# Editing a nanobody against a GCN5 N-acetyltransferase

The site on this N-acetyltransferase GCN5 from Aliidongia combines a strand and a helix, with hydrocarbon side chains lying among acidic and basic ones. The chemical problem for a nanobody was to cover the nonpolar surface while satisfying the polar groups around it.

Target sequence: MAGPVRLVAVAPDDARATAPCLPVLRVLRPHLGADEAVLAQLARQAAEGYRLLAAVDSEDKVLALAGWRFQENTVYGRFLYVDDLVTLPDRRGEGLGECLIEALAAQARAAGCRRLALDSGVTNSAAHRFYFRQRLTVGAFRFSLPLD

Starting nanobody: DVQLVESGGGLVNPGGSLRLSCAASGRTLSRYPTGWFRQAPGKEREFVVAINRRFIYEDAVSLEGRFTISRDNAKNTVYLQINSLRPEDTAVYYCASLASERQKFGILPSEFAYWGQGTLVTVSS

Structure prediction before any mutation:
């Protein structure tokens, strides 16, 4: 039997540690450009508090990934925001996403947060069904204005 | 009722290794998330690592991957392998188990219902 999957914190400003996460991140963000540019962007995000939690197998292959950060605003006070949550297509249905959310919820509780929040595209029905199973509810619409 | 008994602590030189054990009775550890905590003199009990049915949660960045949890289901025992020991790792190490198998992870000591007596690890300075 294969050993347990490990949930491992990855420093987004450590390019060597972060590079194995990129194939998984691209499943969610196929528009991302060359690896060097993505690594530089993740390092800039790390300076703003962005963190990575990876689910890895016994061979250190990244199977699922969560990008997240603590935020504070007047709506929620301090809370944990999940920027990215993605599982390799051939590993879906194995509880990896649920495990990542539960691990992040534990971190949020330890930090005194009363809320974990995320956004999901309106056409991504499979993700919506998953989030409802995790007891998340819809709280708002996200509006955006493109600025060229 | 549920009992957790730690063993394996002792005096070690810097750079050495130890394996701690947490044997359980009254509860099947493979069904309930189990974790290791430590408490250095004058400090609060702090989270080290946890394992649940299928997943290990490591605070690897702060512990530099030196702490590895494993479980032997046949012996109903959870282990903590501590490598590259440093004087600041000196602490009483505790095994703890969550109250409910529905909660997959816990980090705060208040989330854990059952605790062992602790085993002392001393790293000579």
């Amino acid at each position: 039997m294969a050993g347990p999957v490990r949930l491992v914190a990855v420093a987004p400003d450590d390019a060597r540690a972060t590079a194995p996460c990129l194939p998984v991140l691209r499943v969610l963000r196929p528009h991302l450009g060359a690896d060097e540019a993505v690594l530089a962007q993740l390092a800039r995000q790390a300076a703003e508090g962005y963190r990575l939690l990876a689910a890895v197998d016994s061979e250190d292959k990244v199977l699922a990934l969560a990008g997240w950060r603590f935020q504070e605003n007047t709506v929620y006070g301090r809370f944990l925001y999940v920027d990215d949550l993605v599982t390799l297509p051939d590993r879906r249905g194995e509880g990896l996403g649920e495990c990542l959310i539960e691990a992040l919820a534990a971190q949020a509780r330890a930090a005194g947060c009363r809320r974990l929040a995320l956004d999901s595209g309106v056409t991504n029905s499979a993700a919506h069904r998953f989030y409802f199973r995790q007891r998340l509810t819809v709280g708002a619409f996200r509006f955006s204005l493109p600025l060229d | 009722d549920v009992q957790l008994v730690e063993s394996g602590g002792g005096l070690v030189n810097p750079g050495g290794s130890l394996r701690l054990s947490c044997a359980a009775s009254g509860r099947t550890l493979s069904r309930y998330p189990t974790g290791w905590f430590r408490q250095a003199p004058g400090k609060e009990r702090e989270f080290v690592v946890a394992i649940n049915r299928r997943f290990i949660y490591e605070d690897a960045v702060s512990l530099e991957g030196r702490f590895t949890i494993s479980r032997d289901n046949a012996k109903n025992t959870v282990y903590l392998q501590i490598n590259s020991l440093r004087p600041e790792d000196t602490a009483v190490y505790y095994c703890a188990s969550l109250a409910s198998e529905r909660q997959k992870f816990g980090i705060l000591p208040s989330e854990f219902a059952y605790w062992g007596q602790g085993t002392l690890v001393t790293v000579s300075s």

All structures and binding changes here were computed from predicted interfaces, and none was measured. Residues are numbered sequentially along each chain, without an antibody numbering scheme. Each round edited the parent sequence, the best design up to that point, and only a predicted improvement replaced it.

## Round 1: I56Y

The modeled complex suggested that I56Y loosened binding relative to the parent sequence. I56, in CDR2, had rested against target P4 and R6 while its backbone hydrogen-bonded to target V5 and L7, as neighboring strands do. The variant could not be placed reliably. Isoleucine favors an extended backbone, and a bulkier tyrosine may have suited this pairing less well.

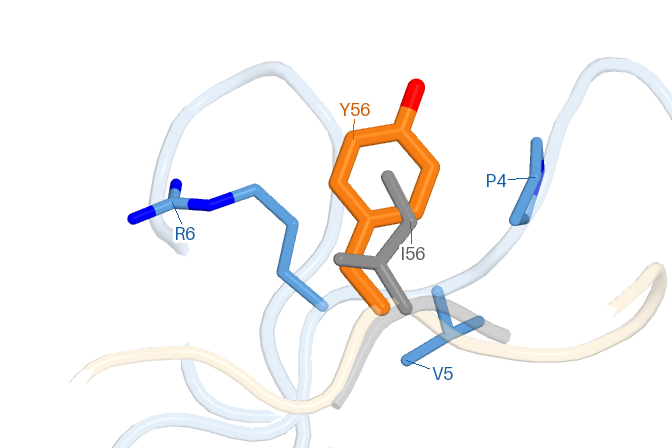
I56Y beside target P4, V5 and R6, with the old side chain gray, the new one orange and target residues blue. Dashes in these pictures mark polar contacts in a single prediction; the text follows the consensus of the predictions, so the two can differ.

## Round 2: Y57W

As a variant of the parent sequence, Y57W was a weaker predicted binder. Y57, also in CDR2, had lain against target L7, L53, A103 and Q107, hydrogen-bonding to the last. Tryptophan left the binding geometry uncertain, perhaps because its double ring fitted less easily between strand and helix.

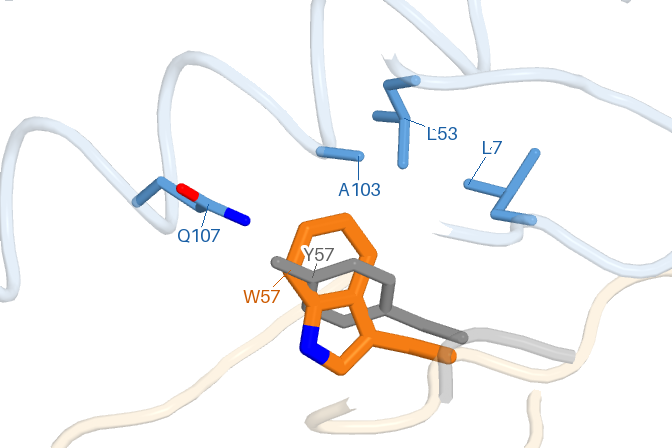
Y57W with target L7, L53, A103 and Q107.

## Round 3: R54H and I56T

Introducing R54H and I56T decreased the computed affinity. In CDR2, R54 had paired its backbone with target V5 and hydrogen-bonded to the backbone of target E94. Histidine is shorter and mostly uncharged, while threonine keeps the branching of I56 with less nonpolar surface. No dependable complex emerged, and either edit could have been responsible.

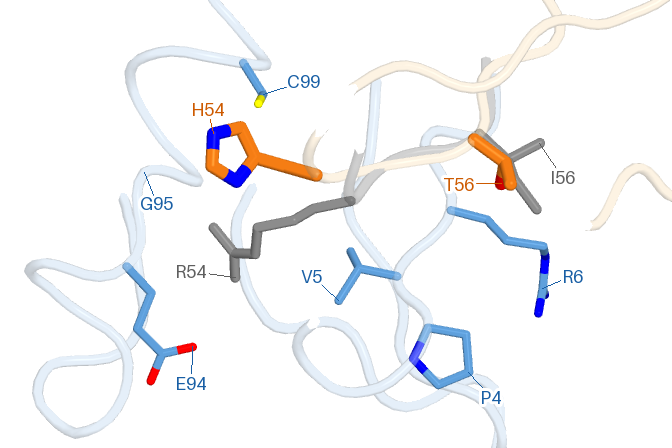
R54H and I56T near target P4, V5, R6, E94, G95 and C99.

## Round 4: L108F

In the L108F variant, the predicted interaction was greatly weakened. L108, in CDR3, had leaned on A110 of the target helix. The variant's placement was unresolved, but phenylalanine is also hydrophobic, so size or shape seemed the likelier problem.

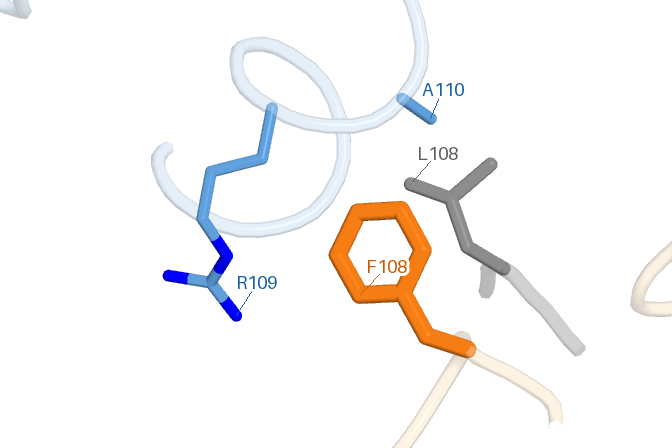
L108F next to target R109 and A110.

## Round 5: E58K

The model's verdict on E58K was severely impaired binding. E58, in CDR2, had formed a salt bridge with target R6 and a backbone hydrogen bond with target L7. No trustworthy arrangement was found for the variant. Lysine removed the negative charge and offered the arginine a positive one, plausibly turning attraction into repulsion.

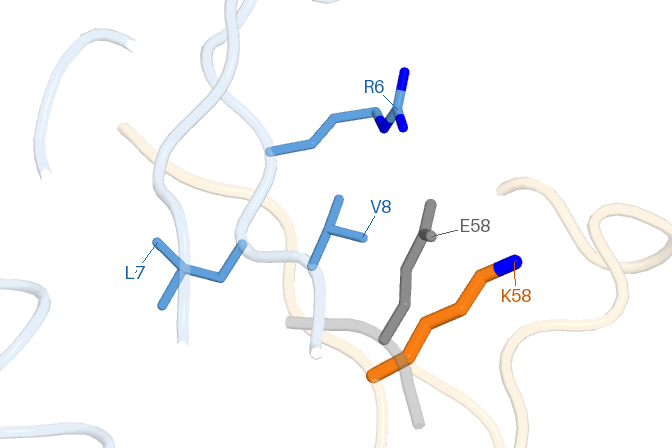
E58K alongside target R6, L7 and V8.

## Round 6: Y57P

Modeling suggested that Y57P loosened binding. Proline gave up the aromatic ring that had reached target L7, L53, A103 and Q107. It also restricts the backbone, which may have disturbed the strand pairing on either side, although the prediction was too uncertain to show this.

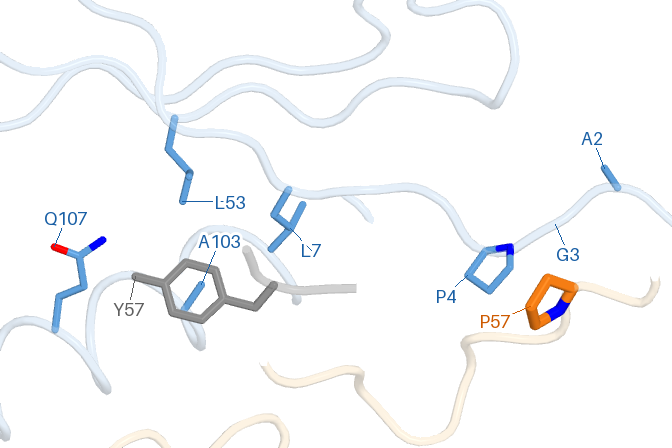
Y57P laid onto the earlier design's pose, with target A2, G3, P4, L7, L53, A103 and Q107.

## Round 7: E58T and L108Q

The variant carrying E58T and L108Q was expected to be a much weaker binder than the parent sequence. Threonine could not replace the salt bridge to target R6, and glutamine put a polar amide where leucine had met target A110. The complex was poorly defined, and the two effects could not be separated.

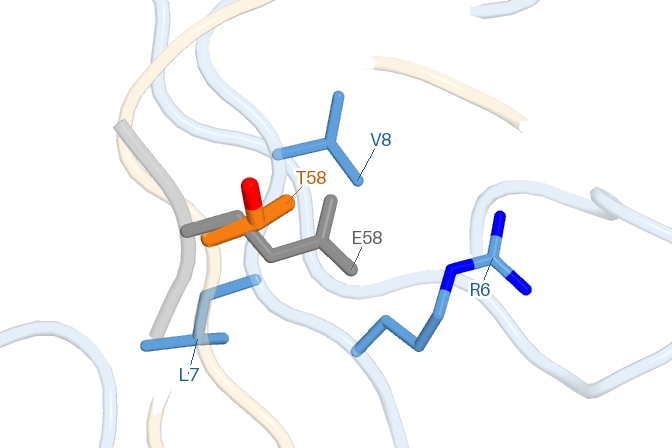
E58T with target R6, L7 and V8.

## Round 8: F112Y

Introducing F112Y increased the predicted affinity, and this variant became the parent sequence. The edit added a hydroxyl to a CDR3 ring, yet neither residue touched the target consistently. Contacts therefore did not explain the gain, though an effect on the loop's conformation was possible.

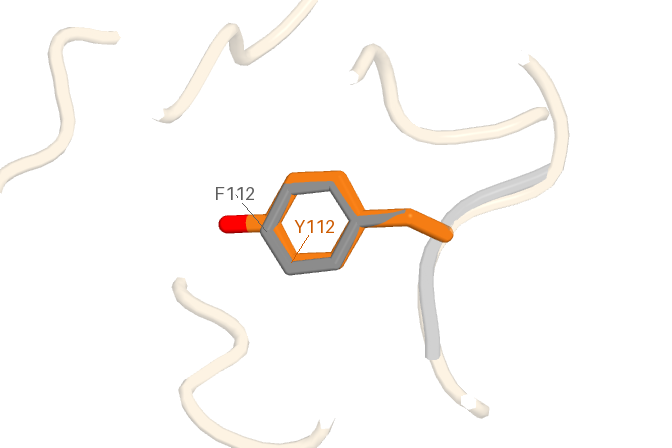
F112Y, with no target residue close enough to be drawn.

## Round 9: N52R and Y57F

With N52R and Y57F, the modeled interaction was strengthened, and both edits were carried forward. CDR2 position 52 made no lasting target contact before or after. F57 stayed against target A103 and Q107, but lacked tyrosine's hydrogen bond and, in this model, its contacts with target L7 and L53.

Nearby, binder R54 gained a salt bridge with target E94 while approaching the like-charged target R91. Neither edit could be credited alone, but the tyrosine hydroxyl appeared dispensable.

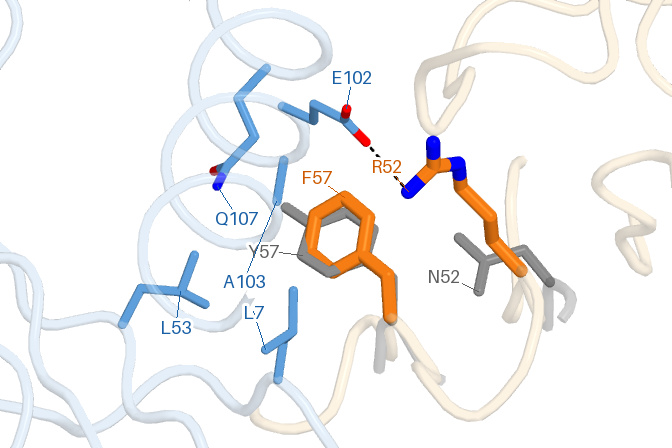
N52R and Y57F with target L7, L53, E102, A103 and Q107.

## Round 10: F105D

For F105D, the model returned sharply impaired binding. F105, in CDR3, had spanned target L7, C99, E102 and A103, with a backbone hydrogen bond to target R109. The variant found no convincing position on the target. Aspartate probably left nonpolar surface uncovered while bringing a negative charge toward target E102.

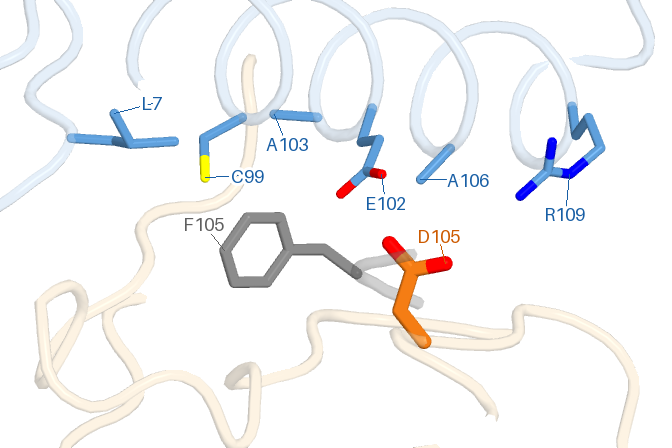
F105D among target L7, C99, E102, A103, A106 and R109.

## Round 11: R52F

The predicted complex suggested that R52F tightened binding, so it entered the parent sequence. Like asparagine and arginine before it, phenylalanine had no persistent target contact. Binder F55, however, gained one with target G95, hinting that the new ring helped position CDR2 indirectly.

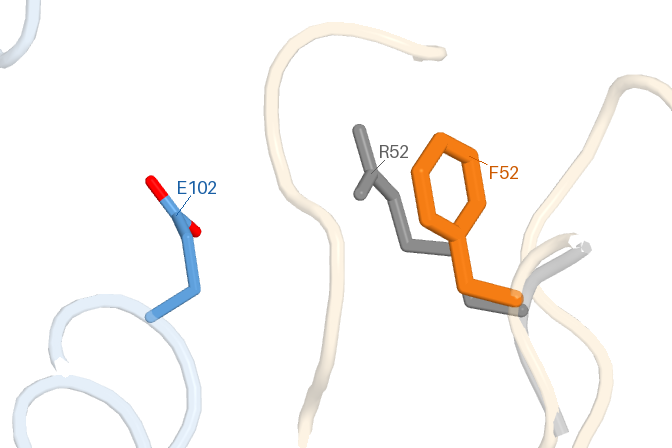
R52F near target E102.

## Round 12: F55K and I56Q

With F55K and I56Q, the nanobody was a far weaker binder in the model. F55 had nestled among target V5, G95, L96 and C99. K55 instead lay against target E94 and hydrogen-bonded to the backbone of target G93, while Q56 lost isoleucine's strand pairing and its contact with target R6.

The whole binder shifted. Its F52 reached target C99 and its R54 settled against target E94 and G95, but R54 lost its backbone pairing and F57 left target A103. Together, the polar replacements apparently unseated CDR2.

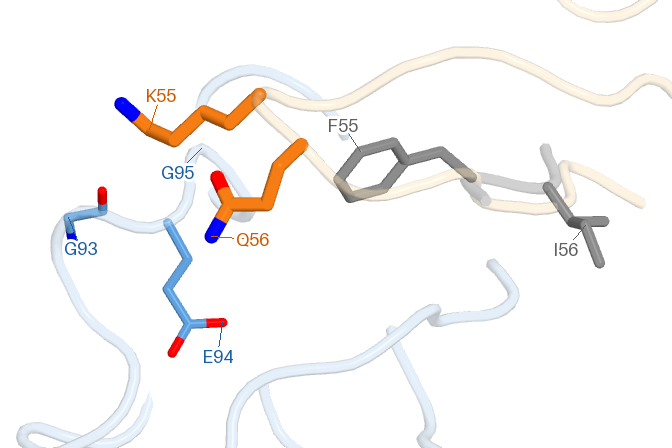
F55K and I56Q with target G93, E94 and G95, the old binder laid onto the new pose.

## Round 13: F57W and E58Q

Introducing F57W and E58Q lowered the expected affinity. W57 kept the contacts that F57 now made with target L7, A103 and Q107, and added target A106. Uncharged Q58 lost the salt bridge to target R6 and only grazed target L7. Either edit could have contributed, since tryptophan at 57 and loss of the acid at 58 had each accompanied earlier declines.

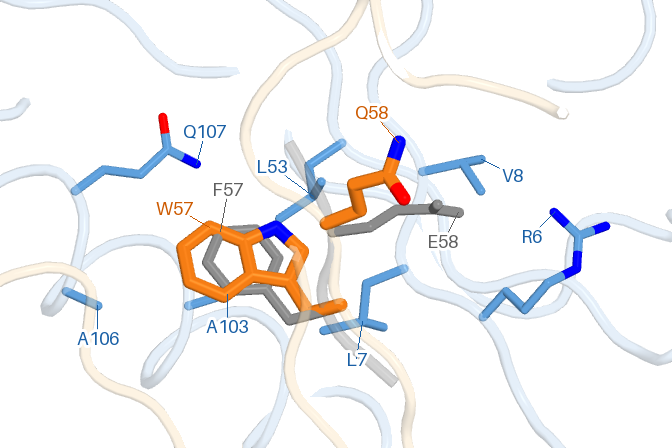
F57W and E58Q with target R6, L7, V8, L53, A103, A106 and Q107.

## Round 14: I107P

In the I107P variant, the computed interaction was much weakened. Binder I107, in CDR3, had covered target A106, Q107 and A110, whereas proline reached only A106. Binder K104 also lost packing with target E98 and its backbone hydrogen bond to target E102, and binder F105 left target L7. Proline's short reach and constrained backbone may both have mattered.

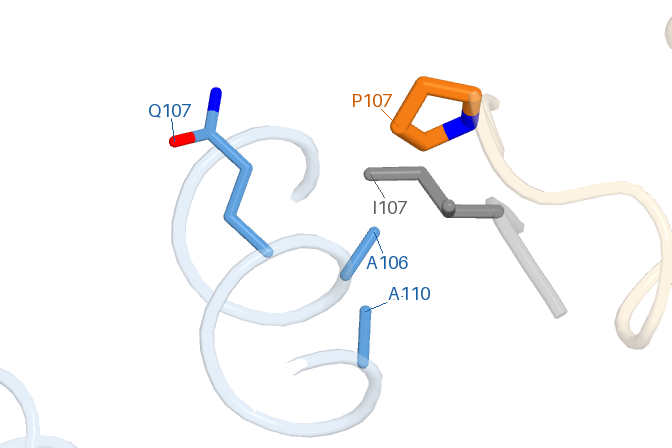
I107P against target A106, Q107 and A110.

## Round 15: I107V and E111Y

The prediction for I107V with E111Y was strongly impaired binding. The smaller valine only brushed target A106 and A110. Farther along CDR3, Y111 rested against target R109 but could not reproduce glutamate's salt bridge. Binder K104 again lost its backbone hydrogen bond, and binder F105 withdrew from target E102 and A103. The loop seemed to loosen, with neither edit's share isolated.

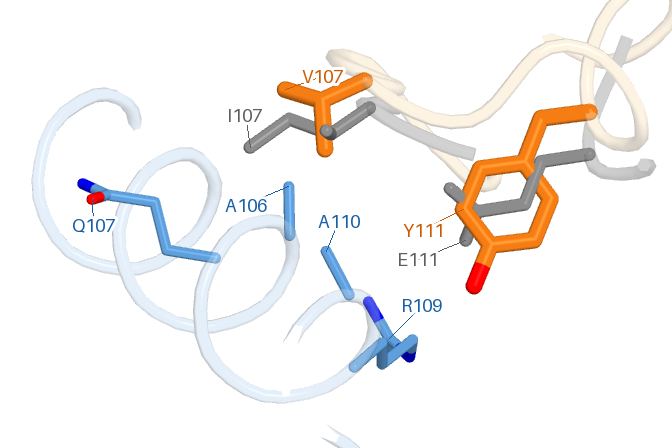
I107V and E111Y with target A106, Q107, R109 and A110.

## Round 16: Q103T

The modeled complex suggested that Q103T left binding essentially unchanged, and the parent sequence was retained. Both side chains at this CDR3 position merely skimmed target E102 and R109, so exchanging one neutral polar group for another probably put little at stake.

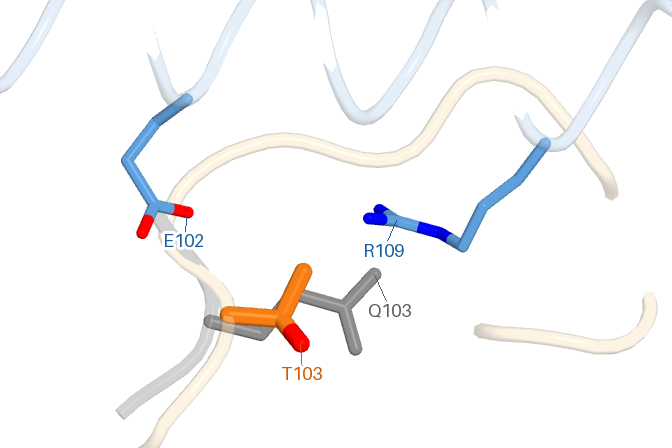
Q103T beside target E102 and R109.

## Round 17: K104L

Compared with the parent sequence, K104L was a far weaker predicted binder. K104, in CDR3, had lain along target E98 and E102, forming a salt bridge with the first and a backbone hydrogen bond with the second. Leucine touched both and added target C99, but made neither polar interaction. Binder R54 also lost a hydrogen bond to target G3, and binder F105 lost contact with target E102. Hydrocarbon was apparently a poor substitute for positive charge on this acidic stretch.

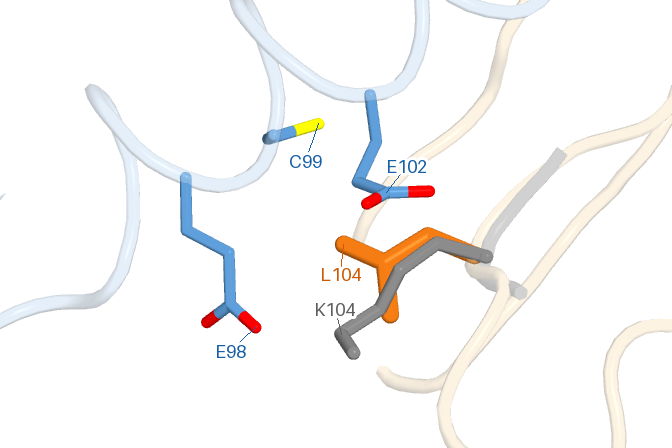
K104L with target E98, C99 and E102.

## What the predictions favor at this site

The best design came from round 11 and carried N52F, Y57F and F112Y. It had a confidently modeled interface and was predicted to bind far better than the starting nanobody.

Final sequence: DVQLVESGGGLVNPGGSLRLSCAASGRTLSRYPTGWFRQAPGKEREFVVAIFRRFIFEDAVSLEGRFTISRDNAKNTVYLQINSLRPEDTAVYYCASLASERQKFGILPSEYAYWGQGTLVTVSS

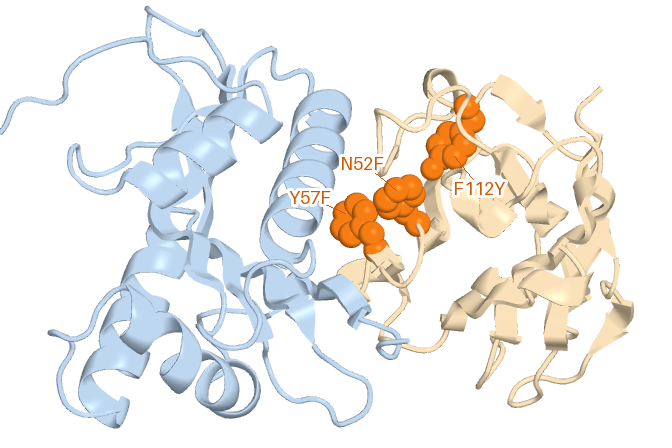
The final complex, with the target pale blue, the binder pale orange and side chains that differ from the start as orange spheres.

The predictions favored a CDR2 backbone paired with target V5 and L7, with isoleucine at binder position 56 and single aromatic rings at 55 and 57 between strand and helix. In CDR3, they favored F105, I107 and L108 covering the helix from target C99 to A110. Complementary charges bordered this core: binder R54 met target E94, binder E58 met target R6, binder K104 met target E98, and binder E111 met target R109. The evidence for binder 54, 55 and 111 came only from paired edits.

Outside the direct contacts, the models preferred phenylalanine at binder 52 and tyrosine at 112, and tolerated threonine at 103. They argued against larger rings at binder 56, 57 and 108, proline at 57 or 107, charged replacements in the nonpolar core, and removing or reversing the charges that formed salt bridges.